Biochemist: The target is a DUF1659 domain-containing protein from Eubacterium, and the binder is an antibody Fv.

Target sequence: MAYERQKLKNELKIYLNYGEEGGKIKKKLKTFGGLSTDEAIATPEAVVRTAKALGTLMDPIISDITNVMYYDNIETA

Starting Fv: VH: EVQLVESGGGLVKPGGSLRLSCAASGYTLNKYILHWVRQAPGKGLEWIGYIIALADFRHYNEKFKTRFTISVDKAKNSAYLQMNSLRAEDTAVYYCTRFDLKIGALDYWGQGTLVTVSS VL: DIQMTQSPSSLSASVGDRVTITCRASEDINDDLAWYQQKPGKVPKLLIYDADTLQTGVPSRFSGTGSGTDYTLTISSLQPEDVATYFCQQDVNFSLTFGQGTKLEIK

In silico complex, binder last:
């Protein structure tokens, strides 16, 4: 095989809703690096549980929880 | 009152290992994120990594992630930085510091512990 | 990763002067910026968070402004006890990045 995709990193994305300020909903995205790139460890349940634990350390309401897997695409010659 | 006290620094030879401790009092580690930051003599601040004790979640600066490991002992309300394969450039004062997610900043710092890596 | 560039690297000013220190991010950090003061021989101390909010107990002569990529720390009337190195720090992705520091001295 001349090309491979290697997992580089996995990021947890937590979307936070701070309620209305000036007639607009104030939202922020908080990104936490360091999720396992092994999907058997970083399961949907593990990701959501981690995000909810982090949410107890913050004031705003969590509106969305996502993760983003990053890949290197490499030529193996 | 919130206090963070580092210990375990000292002189170590290149290639050696050292484990730093950070004892927290006045709050529980489960309520905040704990970061390790270092400062080489006369230099700026360099972020090493953090642990979220509540979630057992760790993240490291890529520079350190193969050699350094952060852990916690919740019963002792303490965090640790395990440093392996130490080099001369790892000579620095090492701080543990508390990150408050509500404000997005490091609001309490320990006094630091000096690590010197020298032959 | 997001790089933080402080300007100037060092400066000298007189007691009573208005001092400004700038911090530029390599990309938009959406006001997720903090300023720290490190007096000689001391540990860093939080001054400002969220770009413009003073930490409790910080004198009102300190203020922060800016948005997007450009942020400024201002000392409205320099005092002798403000001799320190000042650092900015972003936390957008919690892979924290500090500026290189600005060393402030009194003439």

What does the site look like?

Structural biologist: It has a hydrophobic patch formed by strand residue F32, helix residues L54 and L57, and loop residue M58. Around it lie the G33–L35 loop, basic K28 and K30, and acidic E11 and D59. Target residues have no prefix; H: and L: mark the antibody's heavy and light chains, each numbered sequentially. All structures and binding effects here are computed and await experimental testing.

Biochemist: Take L:F94→Y. This CDR-L3 phenylalanine rests against K30, T31 and F32.

Structural biologist: Predicted binding is essentially unchanged, so the starting design remains the incumbent, our best so far. Tyrosine keeps K30 and F32 but loses T31, and its hydroxyl finds no target partner.

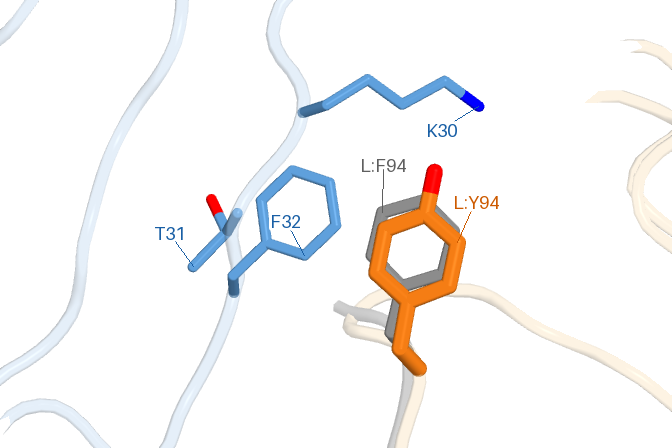
L:F94→Y, with the old side chain gray, the new one orange, and target residues K30, T31 and F32 blue. Each close-up shows one of several predicted models, with close polar atoms joined by dashes; the text counts only contacts that most of the models share.

Biochemist: And removing that same ring, with L:F94→S?

Structural biologist: The calculation favors it, and this mutant becomes the incumbent. Serine still touches F32 and hydrogen-bonds to the G33 backbone, though L:N93 loses its packing against T31. A small polar group probably reaches that backbone more easily than either ring.

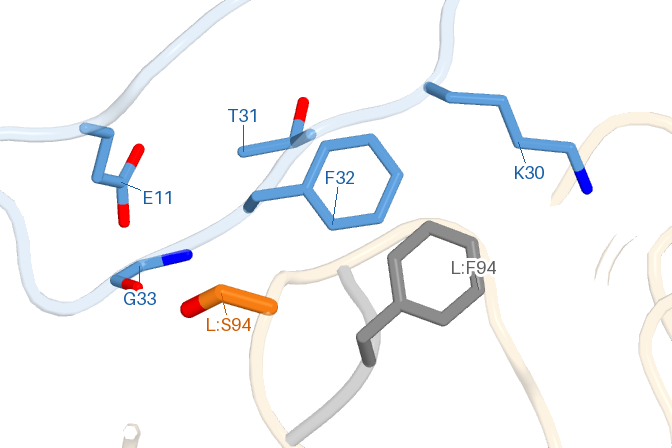
L:F94→S beside E11 and K30 through G33.

Biochemist: What about H:H59→L with H:K102→L? The CDR-H2 histidine touches G33 and G34; the CDR-H3 lysine lies along L57, M58 and D59, forming a salt bridge with D59.

Structural biologist: Predicted binding is far weaker, and the complex cannot be modelled reliably. Losing the salt bridge is a plausible cause, but the two changes cannot be separated.

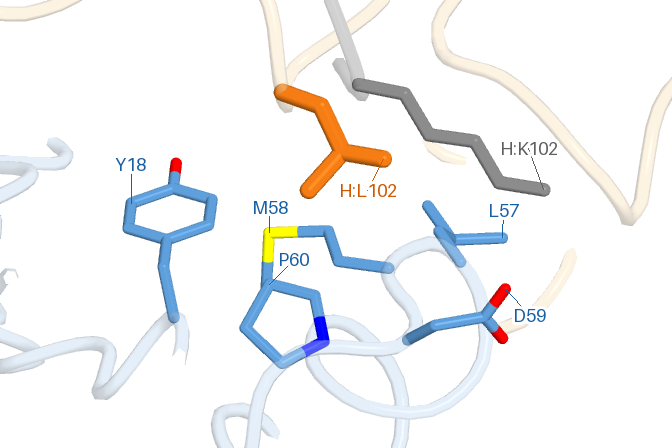
H:K102→L with L57, M58 and D59.

Biochemist: How does H:F57→L fare? That CDR-H2 ring contacts F32 through L35, plus T50.

Structural biologist: It gives stronger predicted binding and is carried forward. Leucine touches only G34 and L35, and H:H59 loses G34, but H:Y50 gains a hydrogen bond to the G33 backbone and H:I52 gains contact with F32. The smaller side chain may let its neighbors settle in.

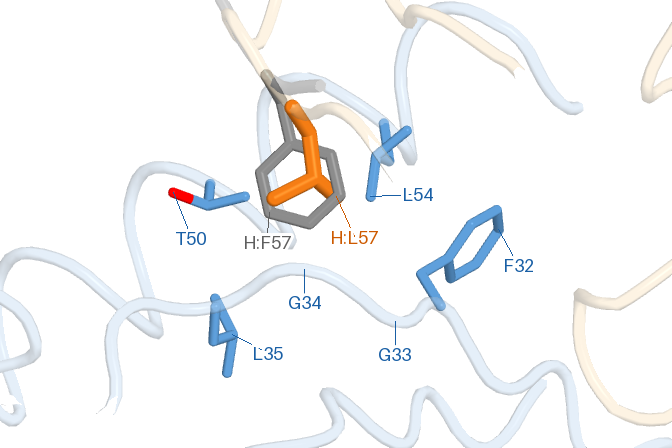
H:F57→L among F32 through L35, T50 and L54.

Biochemist: Consider L:D32→N with L:S94→F. The CDR-L1 aspartate pairs with K28 and K30, while the serine touches F32 and hydrogen-bonds to the T31 and G33 backbone.

Structural biologist: The calculation strongly disfavors this mutant. Asparagine touches K28 and hydrogen-bonds to K30, without either salt bridge. Phenylalanine contacts E11 and T31 through G33, but the serine's hydrogen bonds are gone. Either loss could matter.

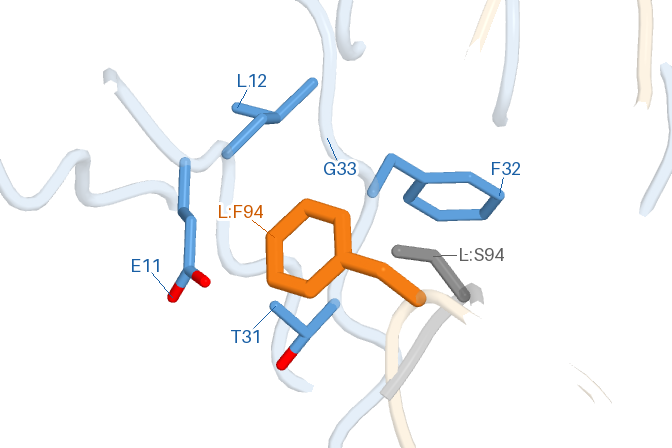
L:S94→F near E11, T31, F32 and G33.

Biochemist: And L:N93→D, where the CDR-L3 asparagine only grazes T31?

Structural biologist: The prediction is level, so the incumbent stays. Aspartate is just as peripheral. L:S94 picks up T31 packing and a hydrogen bond to E11, with no evident net benefit.

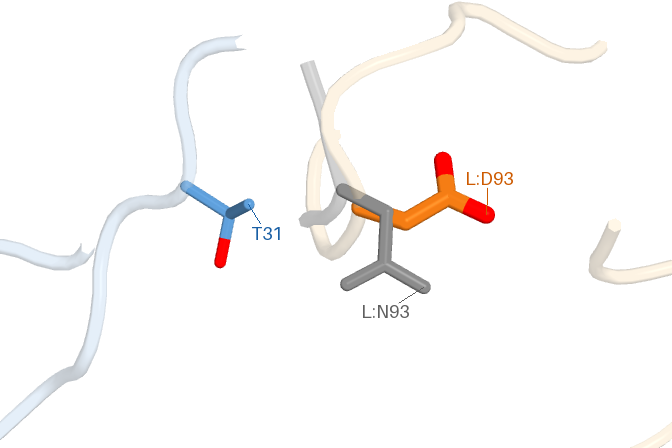
L:N93→D next to T31.

Biochemist: H:H59 now rests on G33 alone. What does H:H59→R do?

Structural biologist: It weakens predicted binding. Arginine keeps G33 and forms a salt bridge with E11, but also approaches K9. Repulsion there may outweigh the new pairing.

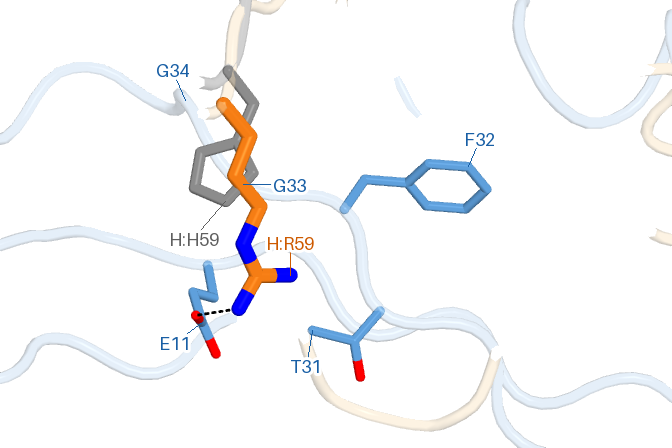
H:H59→R with E11 and T31 through G34.

Biochemist: In CDR-H3, H:L101 sits against F32, L57 and M58. What of H:L101→R?

Structural biologist: That is heavily disfavored by the calculation, and no dependable binding arrangement emerges. It would presumably bury a charge in the hydrophobic patch.

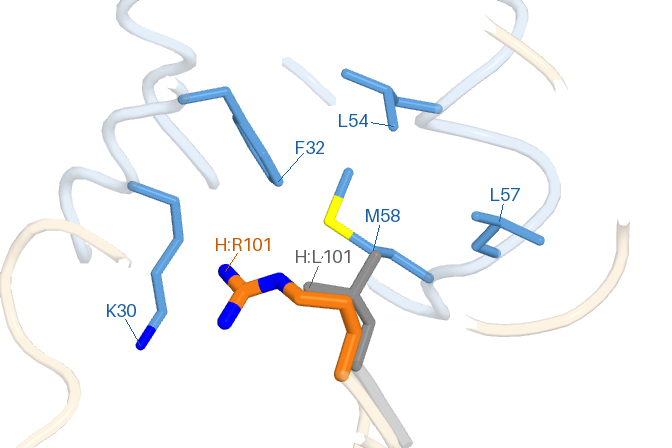
H:L101→R amid K30, F32, L54, L57 and M58.

Biochemist: Take H:A55→V with L:N30→D. The CDR-H2 alanine brushes T50 and L54, and the CDR-L1 asparagine hardly reaches K27 and K28.

Structural biologist: Predicted binding is stronger, and both changes join the incumbent. Valine packs against T50 and L54, while the aspartate's backbone hydrogen-bonds to K28. Better filling beside the helix could help, as could negative charge near the lysines; neither is isolated.

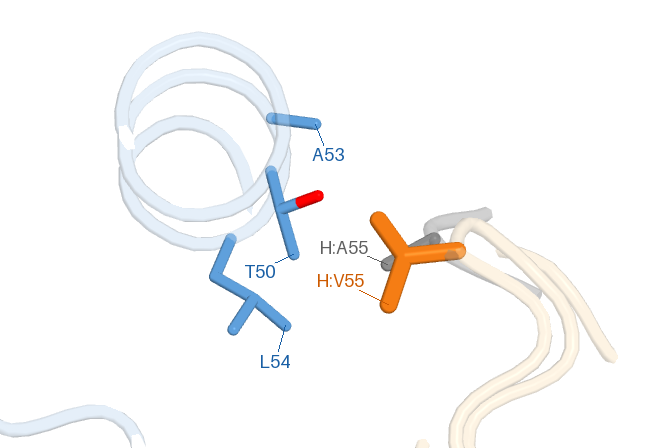
H:A55→V beside T50, A53 and L54.

Biochemist: What about H:I33→L with H:V55→N? The CDR-H1 isoleucine skims F32, and the valine has those helix contacts.

Structural biologist: The calculation disfavors the pair. Leucine only brushes L57, asparagine makes marginal contact with T50, A53 and L54, and H:I52 loses F32. Looser hydrophobic packing is the likely cost, from either change or both.

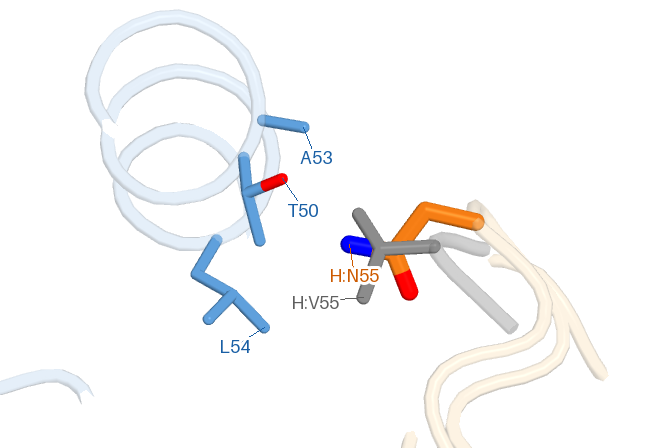
H:V55→N beside T50, A53 and L54.

Biochemist: And H:K102→R? The lysine currently touches L57 and pairs with D59.

Structural biologist: Predicted binding is about the same, so lysine stays. Arginine keeps those contacts, adding M58 and hydrogen bonds to the T56 and L57 backbone. Perhaps the positive charge they share is what counts.

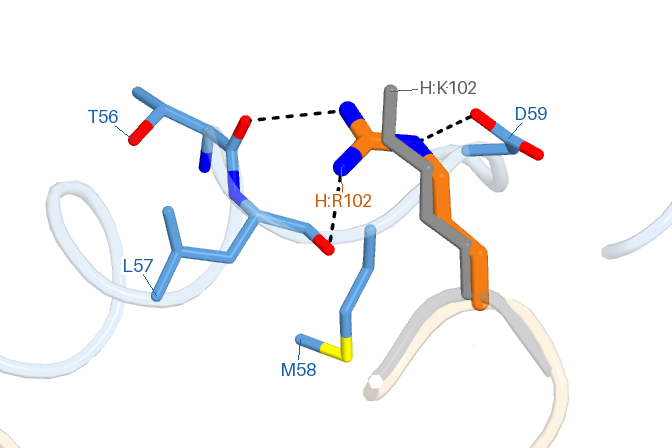
H:K102→R alongside T56 through D59.

Biochemist: How about H:G104→D with L:V92→R? The CDR-H3 glycine has no consistent target contact, and the CDR-L3 valine grazes L29 and T31.

Structural biologist: This mutant is favored by the calculation and becomes the incumbent. The aspartate forms a salt bridge with K30, which L:D32 and L:D91 both give up, while arginine remains marginal at L29 and T31. CDR-H3 may offer K30 a better-placed partner, but neither change can be credited alone.

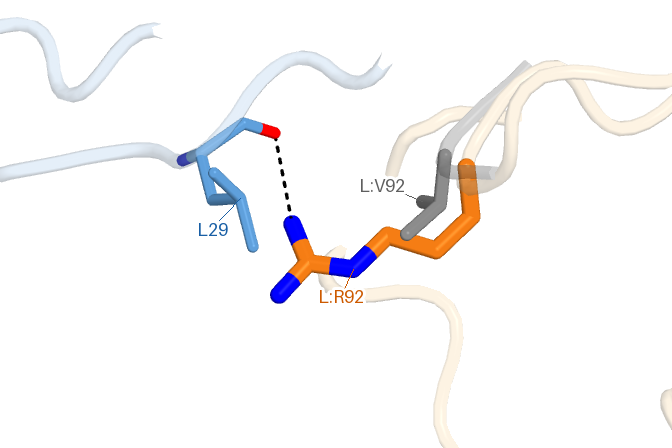
L:V92→R near L29.

Biochemist: Consider L:N93→Y with L:S94→A. The asparagine still skims T31; the serine now touches T31 and F32 and hydrogen-bonds to E11.

Structural biologist: The calculation sees little difference, and neither is kept. Tyrosine barely reaches T31, and alanine only brushes E11 and T31 through G33. The contacts don't explain why losing the hydrogen bond is tolerated.

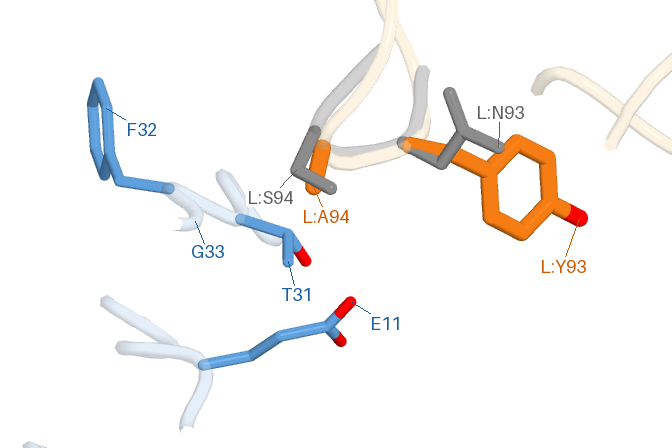
L:S94→A and L:N93→Y with E11 and T31 through G33.

Biochemist: In CDR-H1, H:N30 makes glancing contact with L57. What does H:N30→D do?

Structural biologist: Predicted binding holds steady, leaving the incumbent in place. Aspartate also just grazes L57, apparently too peripheral to matter.

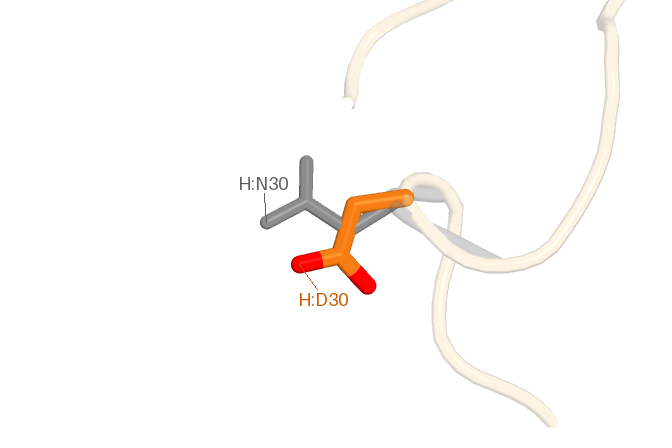
H:N30→D, with no target residue close enough to draw.

Biochemist: And H:I33→V, at the isoleucine that skims F32?

Structural biologist: It is neither favored nor disfavored, so isoleucine remains. Valine makes no lasting target contact, suggesting that the light touch contributes little.

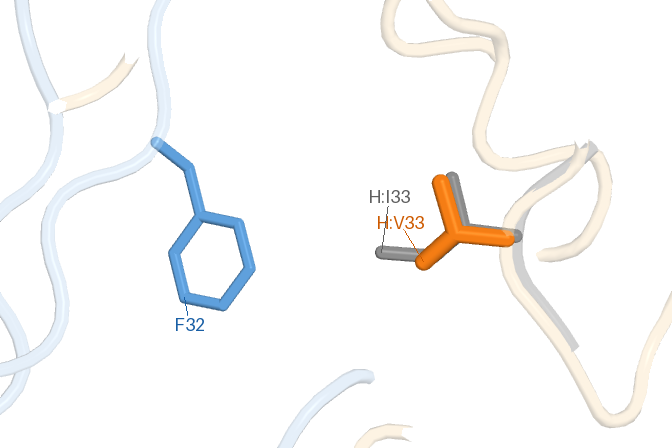
H:I33→V with F32.

Biochemist: What about H:N30→E, at the asparagine on the fringe of L57?

Structural biologist: Predicted binding is again much the same, and the change is dropped. Despite its length, glutamate only brushes L57 and seems to find no charged partner.

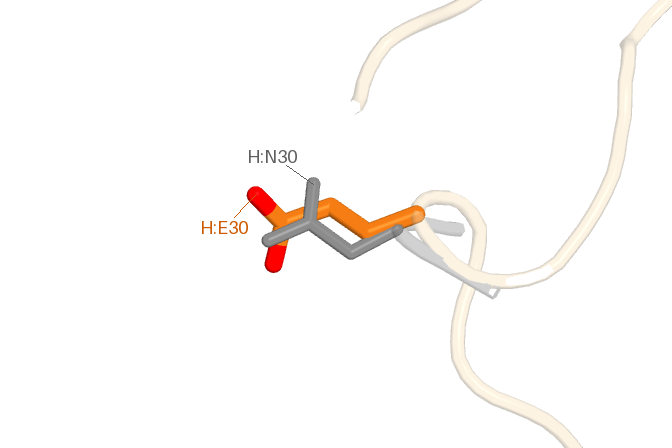
H:N30→E, with no target residue near enough to show.

Biochemist: Which design is best overall?

Structural biologist: The incumbent carrying H:A55→V, H:F57→L, H:G104→D, L:N30→D, L:V92→R and L:F94→S. Its predicted binding is far stronger than the starting design's, and its interface is modelled with confidence.

Final Fv: VH: EVQLVESGGGLVKPGGSLRLSCAASGYTLNKYILHWVRQAPGKGLEWIGYIIALVDLRHYNEKFKTRFTISVDKAKNSAYLQMNSLRAEDTAVYYCTRFDLKIDALDYWGQGTLVTVSS VL: DIQMTQSPSSLSASVGDRVTITCRASEDIDDDLAWYQQKPGKVPKLLIYDADTLQTGVPSRFSGTGSGTDYTLTISSLQPEDVATYFCQQDRNSSLTFGQGTKLEIK

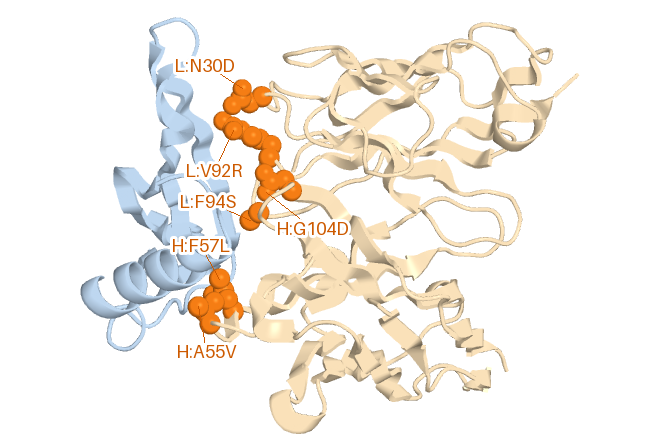
The final complex, target pale blue and binder pale orange, with side chains that differ from the start as orange spheres.

Biochemist: So what does this target want from a binder?

Structural biologist: The predictions favor a nonpolar center: H:L101 on F32, L57 and M58, H:I52 on F32 and L54, and H:L54 and H:V55 along the helix. Near the glycine loop they favor modest size, with H:L57 and L:S94 each preferred to phenylalanine, and H:Y50 hydrogen-bonding to the G33 backbone.

Around that center, the favored design matches charges: H:K102 with D59, where arginine serves equally, H:D104 with K30, and L:D32 with K28. Support for H:V55, H:D104, L:D30 and L:R92 comes only from paired changes.

The calculation argues against arginine in place of H:L101 or H:H59. Less certainly, because those changes come in pairs, it disfavors neutralizing H:K102 or L:D32 and making H:V55 polar. Changes at the peripheral H:N30 and L:N93 make little predicted difference.